Engineer: How does a minibinder hold on to a site that mixes greasy side chains with charged groups and the polar backbone of a strand? Any polar group it buries needs a new partner in place of water.
The target is a diguanylate cyclase from Gammaproteobacteria: MPFYFRKECPLNSGYLILVQSGSSVMFIAIDMDKLKQINDTLGHQEGDLAITLLAQAIKQSIRKSDYAIRLGGDEFCIILVDSTPQIAAQLPERIEKRLQHIAPQKEIGFSSGIYAMKENDTLHDAYKASDERLYVNKQNKNSRS
The starting binder has 72 residues: LLRRIKLSRAFDLFLTFLFLKLAGADGARIAAAYEYVMRNVPSTPEERREMRRVYREFSREHYPELYREVFQ

The two are predicted to dock like this:
């Protein structure tokens, strides 16, 4: 899997133009659930397959103008250009449904954190905020299981 | 917990390129940003290799003239 880029529309506008149109840049941090357990129980080939299937589901759930970046291991960053908080909020469920379609016999879970980029944020600020929300959500999920 | 550290320089460069592209920058500005980062941002040989990969792939996808000039 390429680690840094997804194909995107070459005519994408800068952040200022998107804000003026009432749209924003949405960041979604994603982390696979229980990858160590999968590796330890079913072997590293099965863990690698699970990561590949999640990446595929993400790719199939976003538009050509959007970005999906694998940051390493089991972590992904999705950047929705010209989007809304409502669209971003629906993305995790779309990914889950796509996973059920492409791998119906596998139990592949993930956690996510969503952040809507604000006017004065840098892209780095927005990523860090989405990652912090991911961390909180992952901690909450682990505490309840 | 330390899962983000390994690729932080390359990811930072990608975000810089994305910001420039979204702001309407041409390939010359992408090249200038890359040269600035390589000159001024401390990085390991592994980080520099990953940053060059980001530069190559981002240019190939979004700046074909730059890609031809630098990588072909």

Analyst: Every structure here is predicted, and every effect reflects a computed rating of the interface, not a measurement. Each mutant carries replacements in the binder and is compared with the reference, the best design so far.

Engineer: What about L1M with L2Y? L1 rests on target Y135, while L2 has no steady partner.

Analyst: Predicted binding is much weaker. No reliable pose emerges, so contacts cannot explain why.

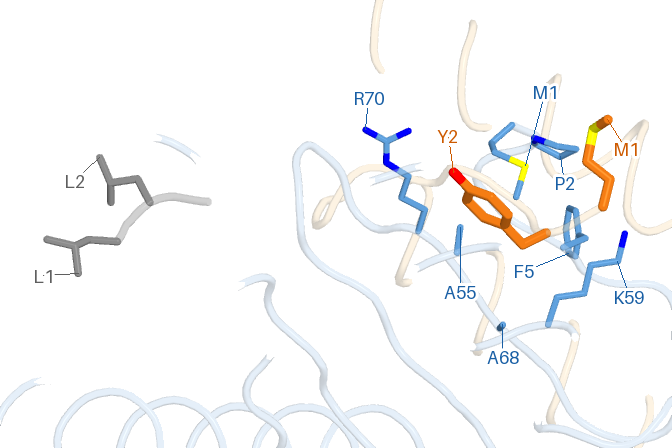
L1M and L2Y on the earlier pose near target A55, K59 and A68, with old side chains gray, new ones orange and target residues blue. In every panel, a dashed line is a polar contact in that particular model; a bond that most other predictions lack is treated as absent in the text.

Engineer: And D12H? In the binder's first helix, D12 hydrogen-bonds to target H124.

Analyst: It ranks far worse and has no dependable placement. Histidine may be unable to reproduce the small carboxylate's bond.

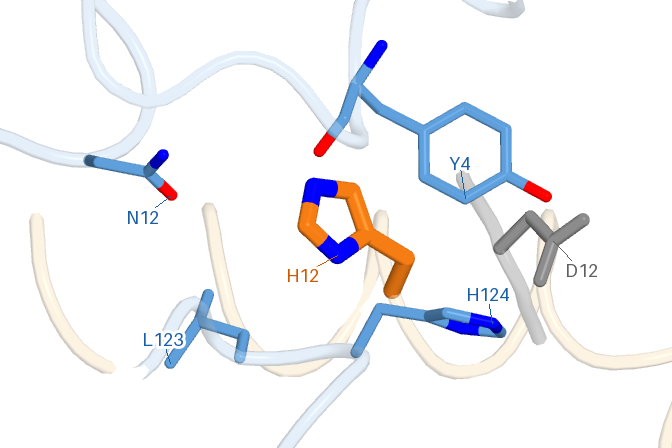
D12H beside target L123 and H124.

Engineer: Suppose D12T alters that H124 partner, and L15V shortens a leucine lying against target L123 and H124?

Analyst: The modelled interface deteriorates sharply, leaving the pose uncertain. Either branched side chain might fit the helix or its partners poorly.

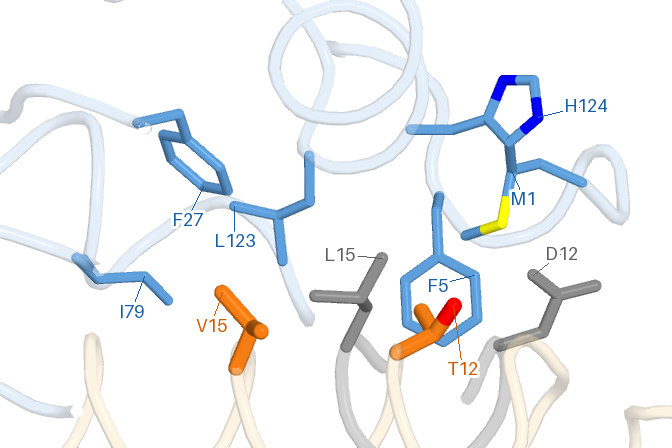
D12T and L15V near target F27, L123 and H124.

Engineer: What of R4F with F58V? R4 grazes target D131, and F58 makes no lasting contact.

Analyst: The pair is expected to hurt. Without a trustworthy pose, the cause stays open.

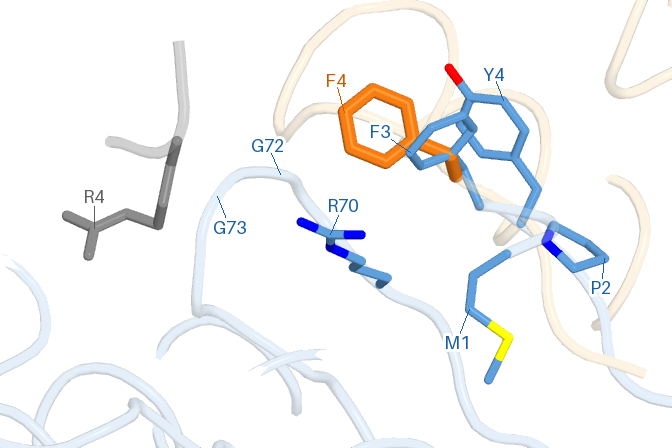
R4F on the earlier pose, near target R70 and G72.

Engineer: How about L15F, at the contact with target L123 and H124, plus E61N, off the interface?

Analyst: This mutant ranks far worse, with no settled pose. The ring may be too bulky, although its effect is not isolated.

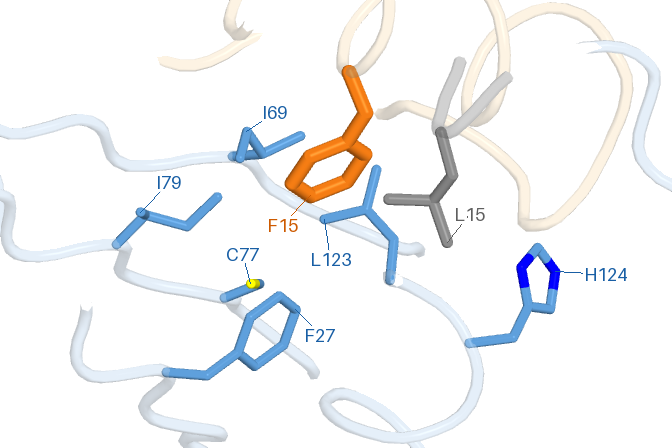
L15F among target F27, I79, L123 and H124.

Engineer: And L15N at that same contact, with F58I, where the phenylalanine has no regular target partner?

Analyst: Predicted binding is far weaker, and the placement is unreliable. A polar amide plausibly suits this greasy patch poorly, but F58I could contribute.

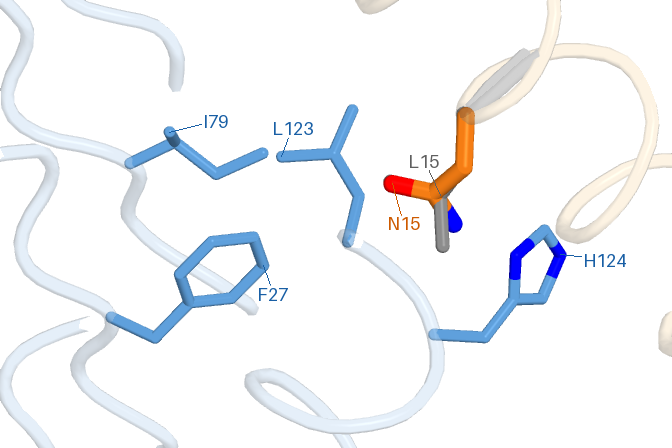
L15N on the earlier pose, near target L123 and H124.

Engineer: What does L1M do alone, replacing the leucine on target Y135?

Analyst: The ranking is about level, so the start remains the reference. The binder shifts: M1 brushes the target around Y67, L2 meets target A55, A68 and F76, and R3 loses its salt bridges to target D31 and E75. Gains and losses may cancel.

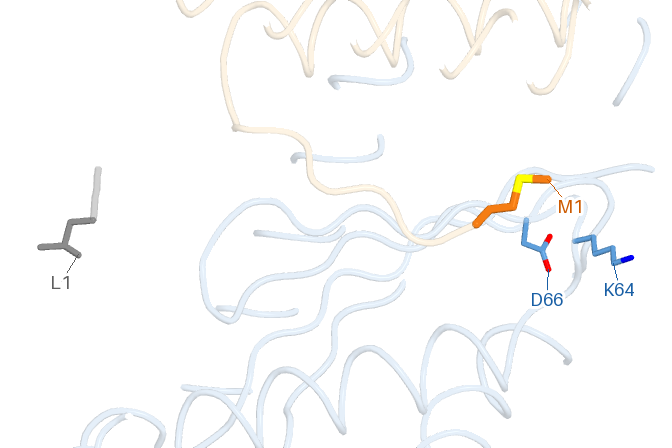
L1M near target K64 and D66, with the old binder laid onto the new pose.

Engineer: F19D puts a charge where a ring leans on target L123. What follows?

Analyst: The modelled interface improves, making this the reference. D19 hydrogen-bonds to the backbone of target Y15, and the pose moves, again costing R3 both salt bridges. The benefit could come from the bond or the repositioning, so it need not imply a preference for charge.

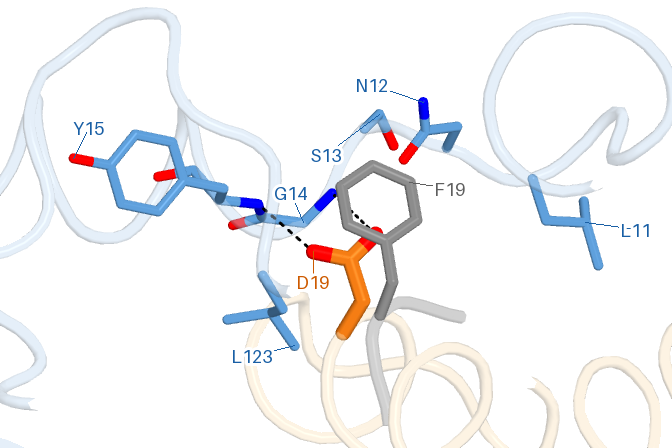
F19D beside target Y15 and L123.

Engineer: What about R3M with L15Q? R3 now pairs its backbone with target R70, and L15 still touches target L123 and H124.

Analyst: They are expected to hurt badly, and no clear pose results. Methionine can make the same backbone bonds, so suspicion falls on losing L15, without proof.

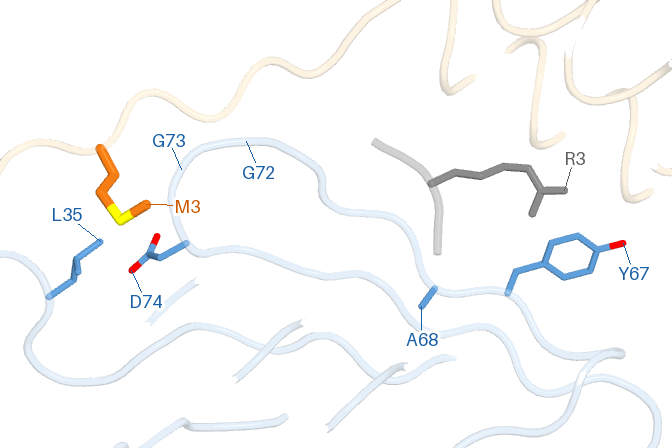
R3M on the earlier pose, near target Y67 and A68.

Engineer: And T16L, where threonine contacts target F5?

Analyst: Predicted binding is essentially unchanged, and T16 stays. Leucine touches the same ring, apparently adding little.

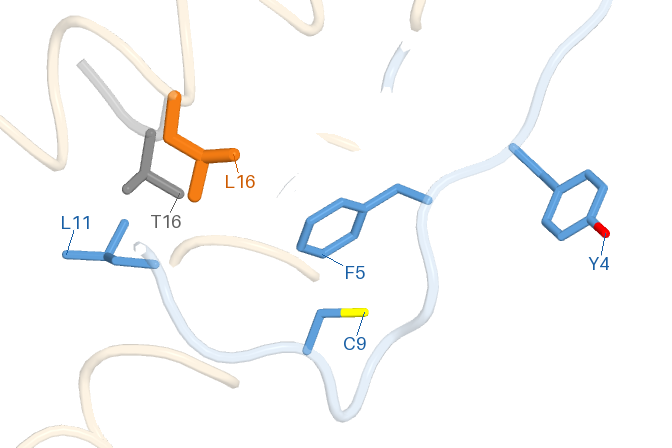
T16L beside target Y4 and F5.

Engineer: R4E reverses a positive charge that sits close to target R70. How does it fare?

Analyst: Predicted binding is stronger, and R4E is kept. E4 lies against R70 and forms a salt bridge, probably turning repulsion into attraction. As the pose adjusts, binder L1 gains a backbone bond to target A68, while L2 and R3 reach target I69.

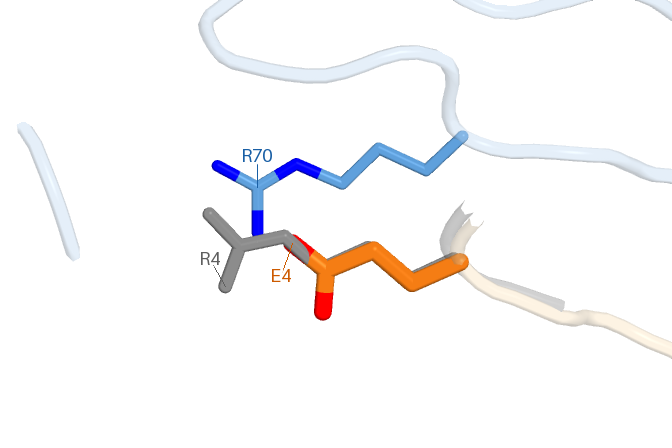
R4E beside target R70.

Engineer: What about R3I with D19W? R3 has backbone bonds to target A68 and R70 and touches I69. D19 now rests on target L123 and bonds to its backbone.

Analyst: This mutant ranks better and becomes the reference. I3 preserves the arginine's contacts, while W19 spreads over target F5, L11, N12, G14, Y15, L18 and L123. A shift brings binder L1, T16 and V41 onto target Y67, Y4 and F3 respectively, though E4 loses its salt bridge and L2 some packing. Added nonpolar burial may explain the gain, but neither replacement is isolated.

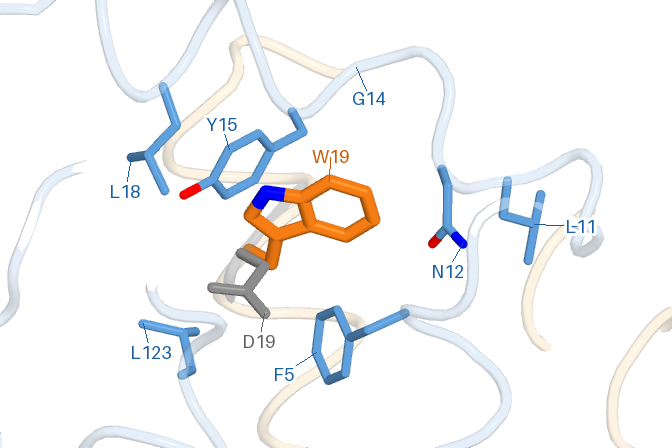
D19W among target F5, L11, Y15 and L123.

Engineer: And L18Y? This binder leucine nestles against target Y67, I79 and L123.

Analyst: The modelled interface deteriorates severely, with no credible pose. The pocket may lack room or a polar partner for tyrosine's hydroxyl.

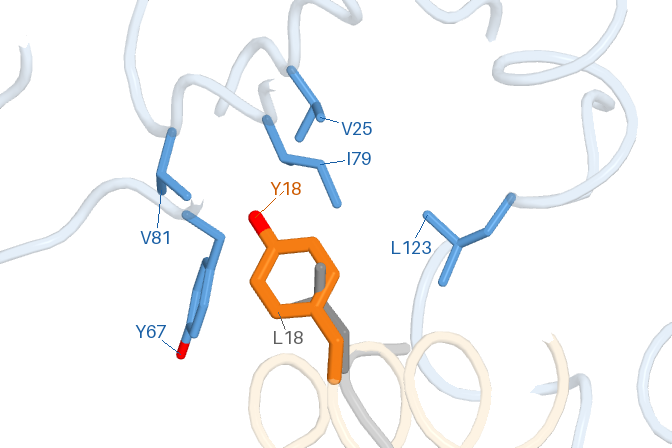
L18Y among target Y67, I79, V81 and L123.

Engineer: Suppose L2Y comes with W19G? L2 touches target K59 and A68, and W19 covers that broad patch around target Y15.

Analyst: Together they are expected to help, and both carry forward. Y2 lies across target A55, K59, A68 and R70, and E4 regains its salt bridge, while G19 only skims target Y15 and L123. Better strand packing may outweigh the lost tryptophan contacts, or removing bulk may ease the fit. L2Y fares very differently alongside L1M in the starting design, so context seems to matter.

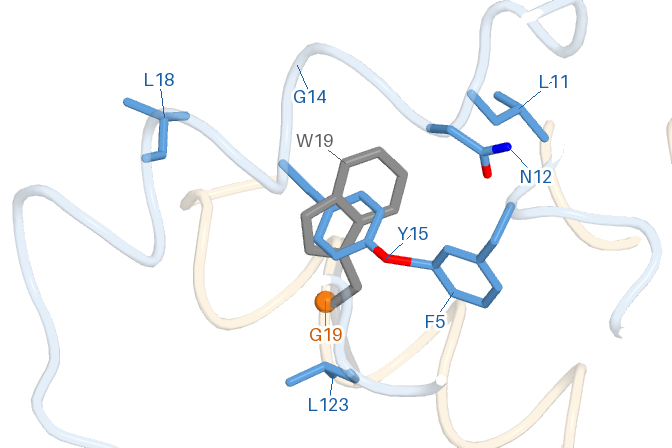
W19G near target F5, Y15 and L123.

Engineer: What does Y2K do to that contact with target A55, K59, A68 and R70?

Analyst: Predicted binding is weaker. K2 scarcely reaches K59 and A68, and binder E4 loses its salt bridge. Lysine probably suffers from lacking a broad ring and from bringing positive charge near two basic residues.

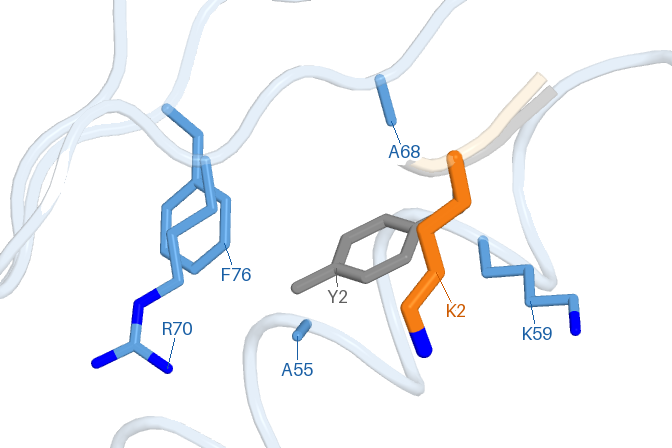
Y2K near target A55, K59, A68 and R70.

Engineer: And L13M, where leucine just grazes target Y4?

Analyst: It ranks about the same and is not kept. Methionine touches Y4 just as lightly, suggesting a peripheral position.

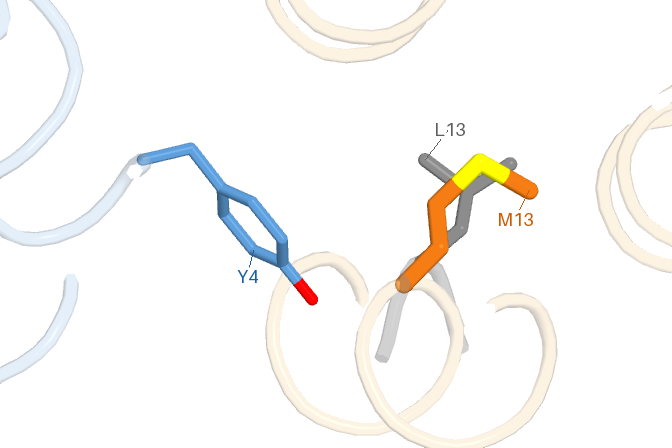
L13M beside target Y4.

Engineer: How about I5F with L18F? I5 touches target I69 and pairs with the R70 backbone, while L18 occupies the pocket of target Y67, I79 and L123.

Analyst: The mutant ranks far worse. F5 on the binder adds target L71 and a backbone bond to G72, and F18 adds target V25 and V81, but binder F11 loses target I69. Despite the extra contacts, crowding may spoil the fit.

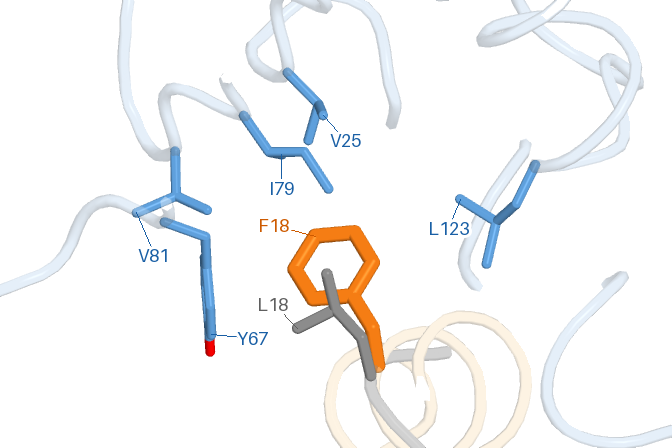
L18F among target V25, Y67, I79, V81 and L123.

Engineer: What of I3R with Y36L? I3 bonds to the backbone of target A68 and R70 and touches I69, and Y36 leans on target L11.

Analyst: The modelled interface deteriorates. R3 retains those strand contacts, whereas L36 has no steady partner. That hints at the lost tyrosine packing, though arginine may also be costly.

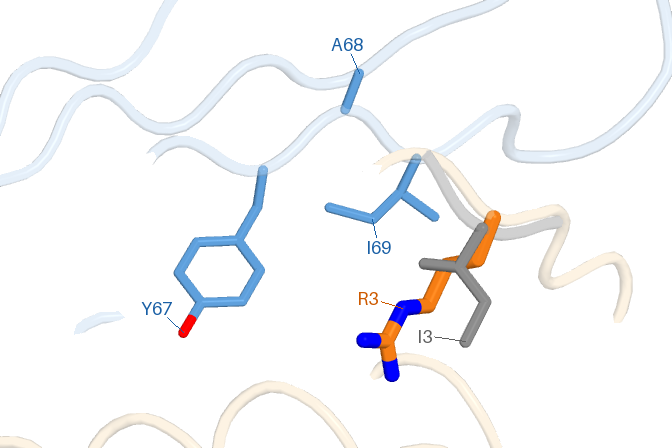
I3R beside target Y67, A68 and I69.

Engineer: And L18F, in the pocket of target Y67, I79 and L123, paired with R56E, off the interface?

Analyst: Predicted binding hardly moves, so the reference stands. F18 again adds target V25 and V81, and E56 finds no partner. Phenylalanine appears tolerated here, which points to I5F, or the two rings together, as the trouble in the earlier pairing.

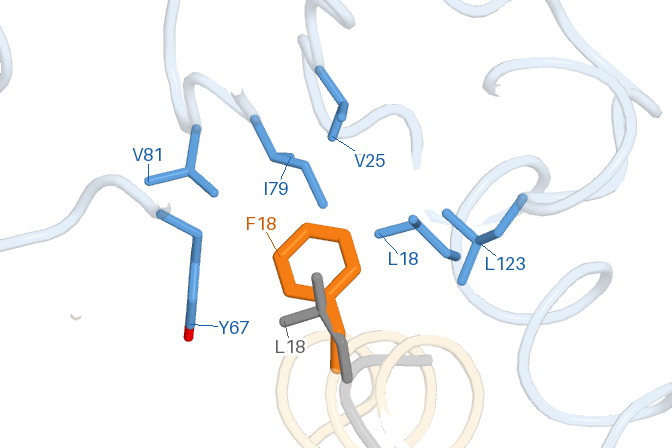
L18F near target V25, I79 and V81.

Engineer: Which design comes out best overall?

Analyst: The one carrying L2Y, R3I, R4E and F19G relative to the start. It ranks far better than the start, and its interface is predicted with confidence: LYIEIKLSRAFDLFLTFLGLKLAGADGARIAAAYEYVMRNVPSTPEERREMRRVYREFSREHYPELYREVFQ

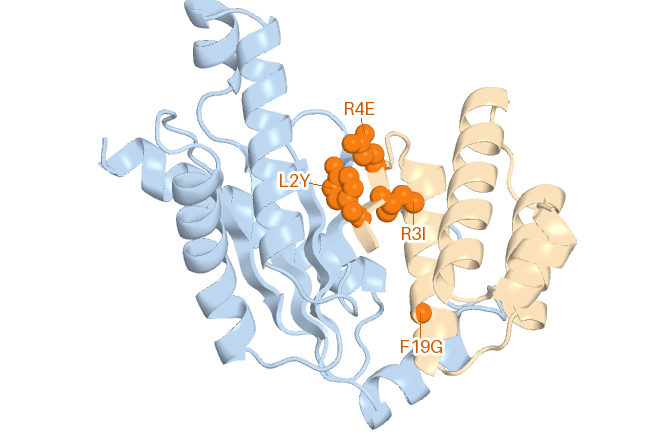
The final complex, with the target pale blue, the binder pale orange and side chains that differ from the start as orange spheres.

Engineer: So what does this target want from a binder?

Analyst: The predictions favor a strand whose positions 1, 3 and 5 pair with the backbone of target D66, A68 and R70. Along it, they favor tyrosine over lysine at 2 and an acid at 4 facing R70, with isoleucines at 3 and 5 covering target I69.

On the binder's first helix, aromatic F11 and F14 flank I69, D12 bonds to target H124, and leucines at 15 and 18 meet target L123. Position 19 needs no large side chain in the best design. Farther out, binder Y36 contacts target L11, V37 and V41 touch target Y4, and H62 bonds to target Y67.

The predictions argue against positive charge at 2 or 4, tyrosine at 18, and probably a ring at 5. They also favor leaving D12 and L15 alone: every mutant altering either ranks far worse, although L15 never changes by itself.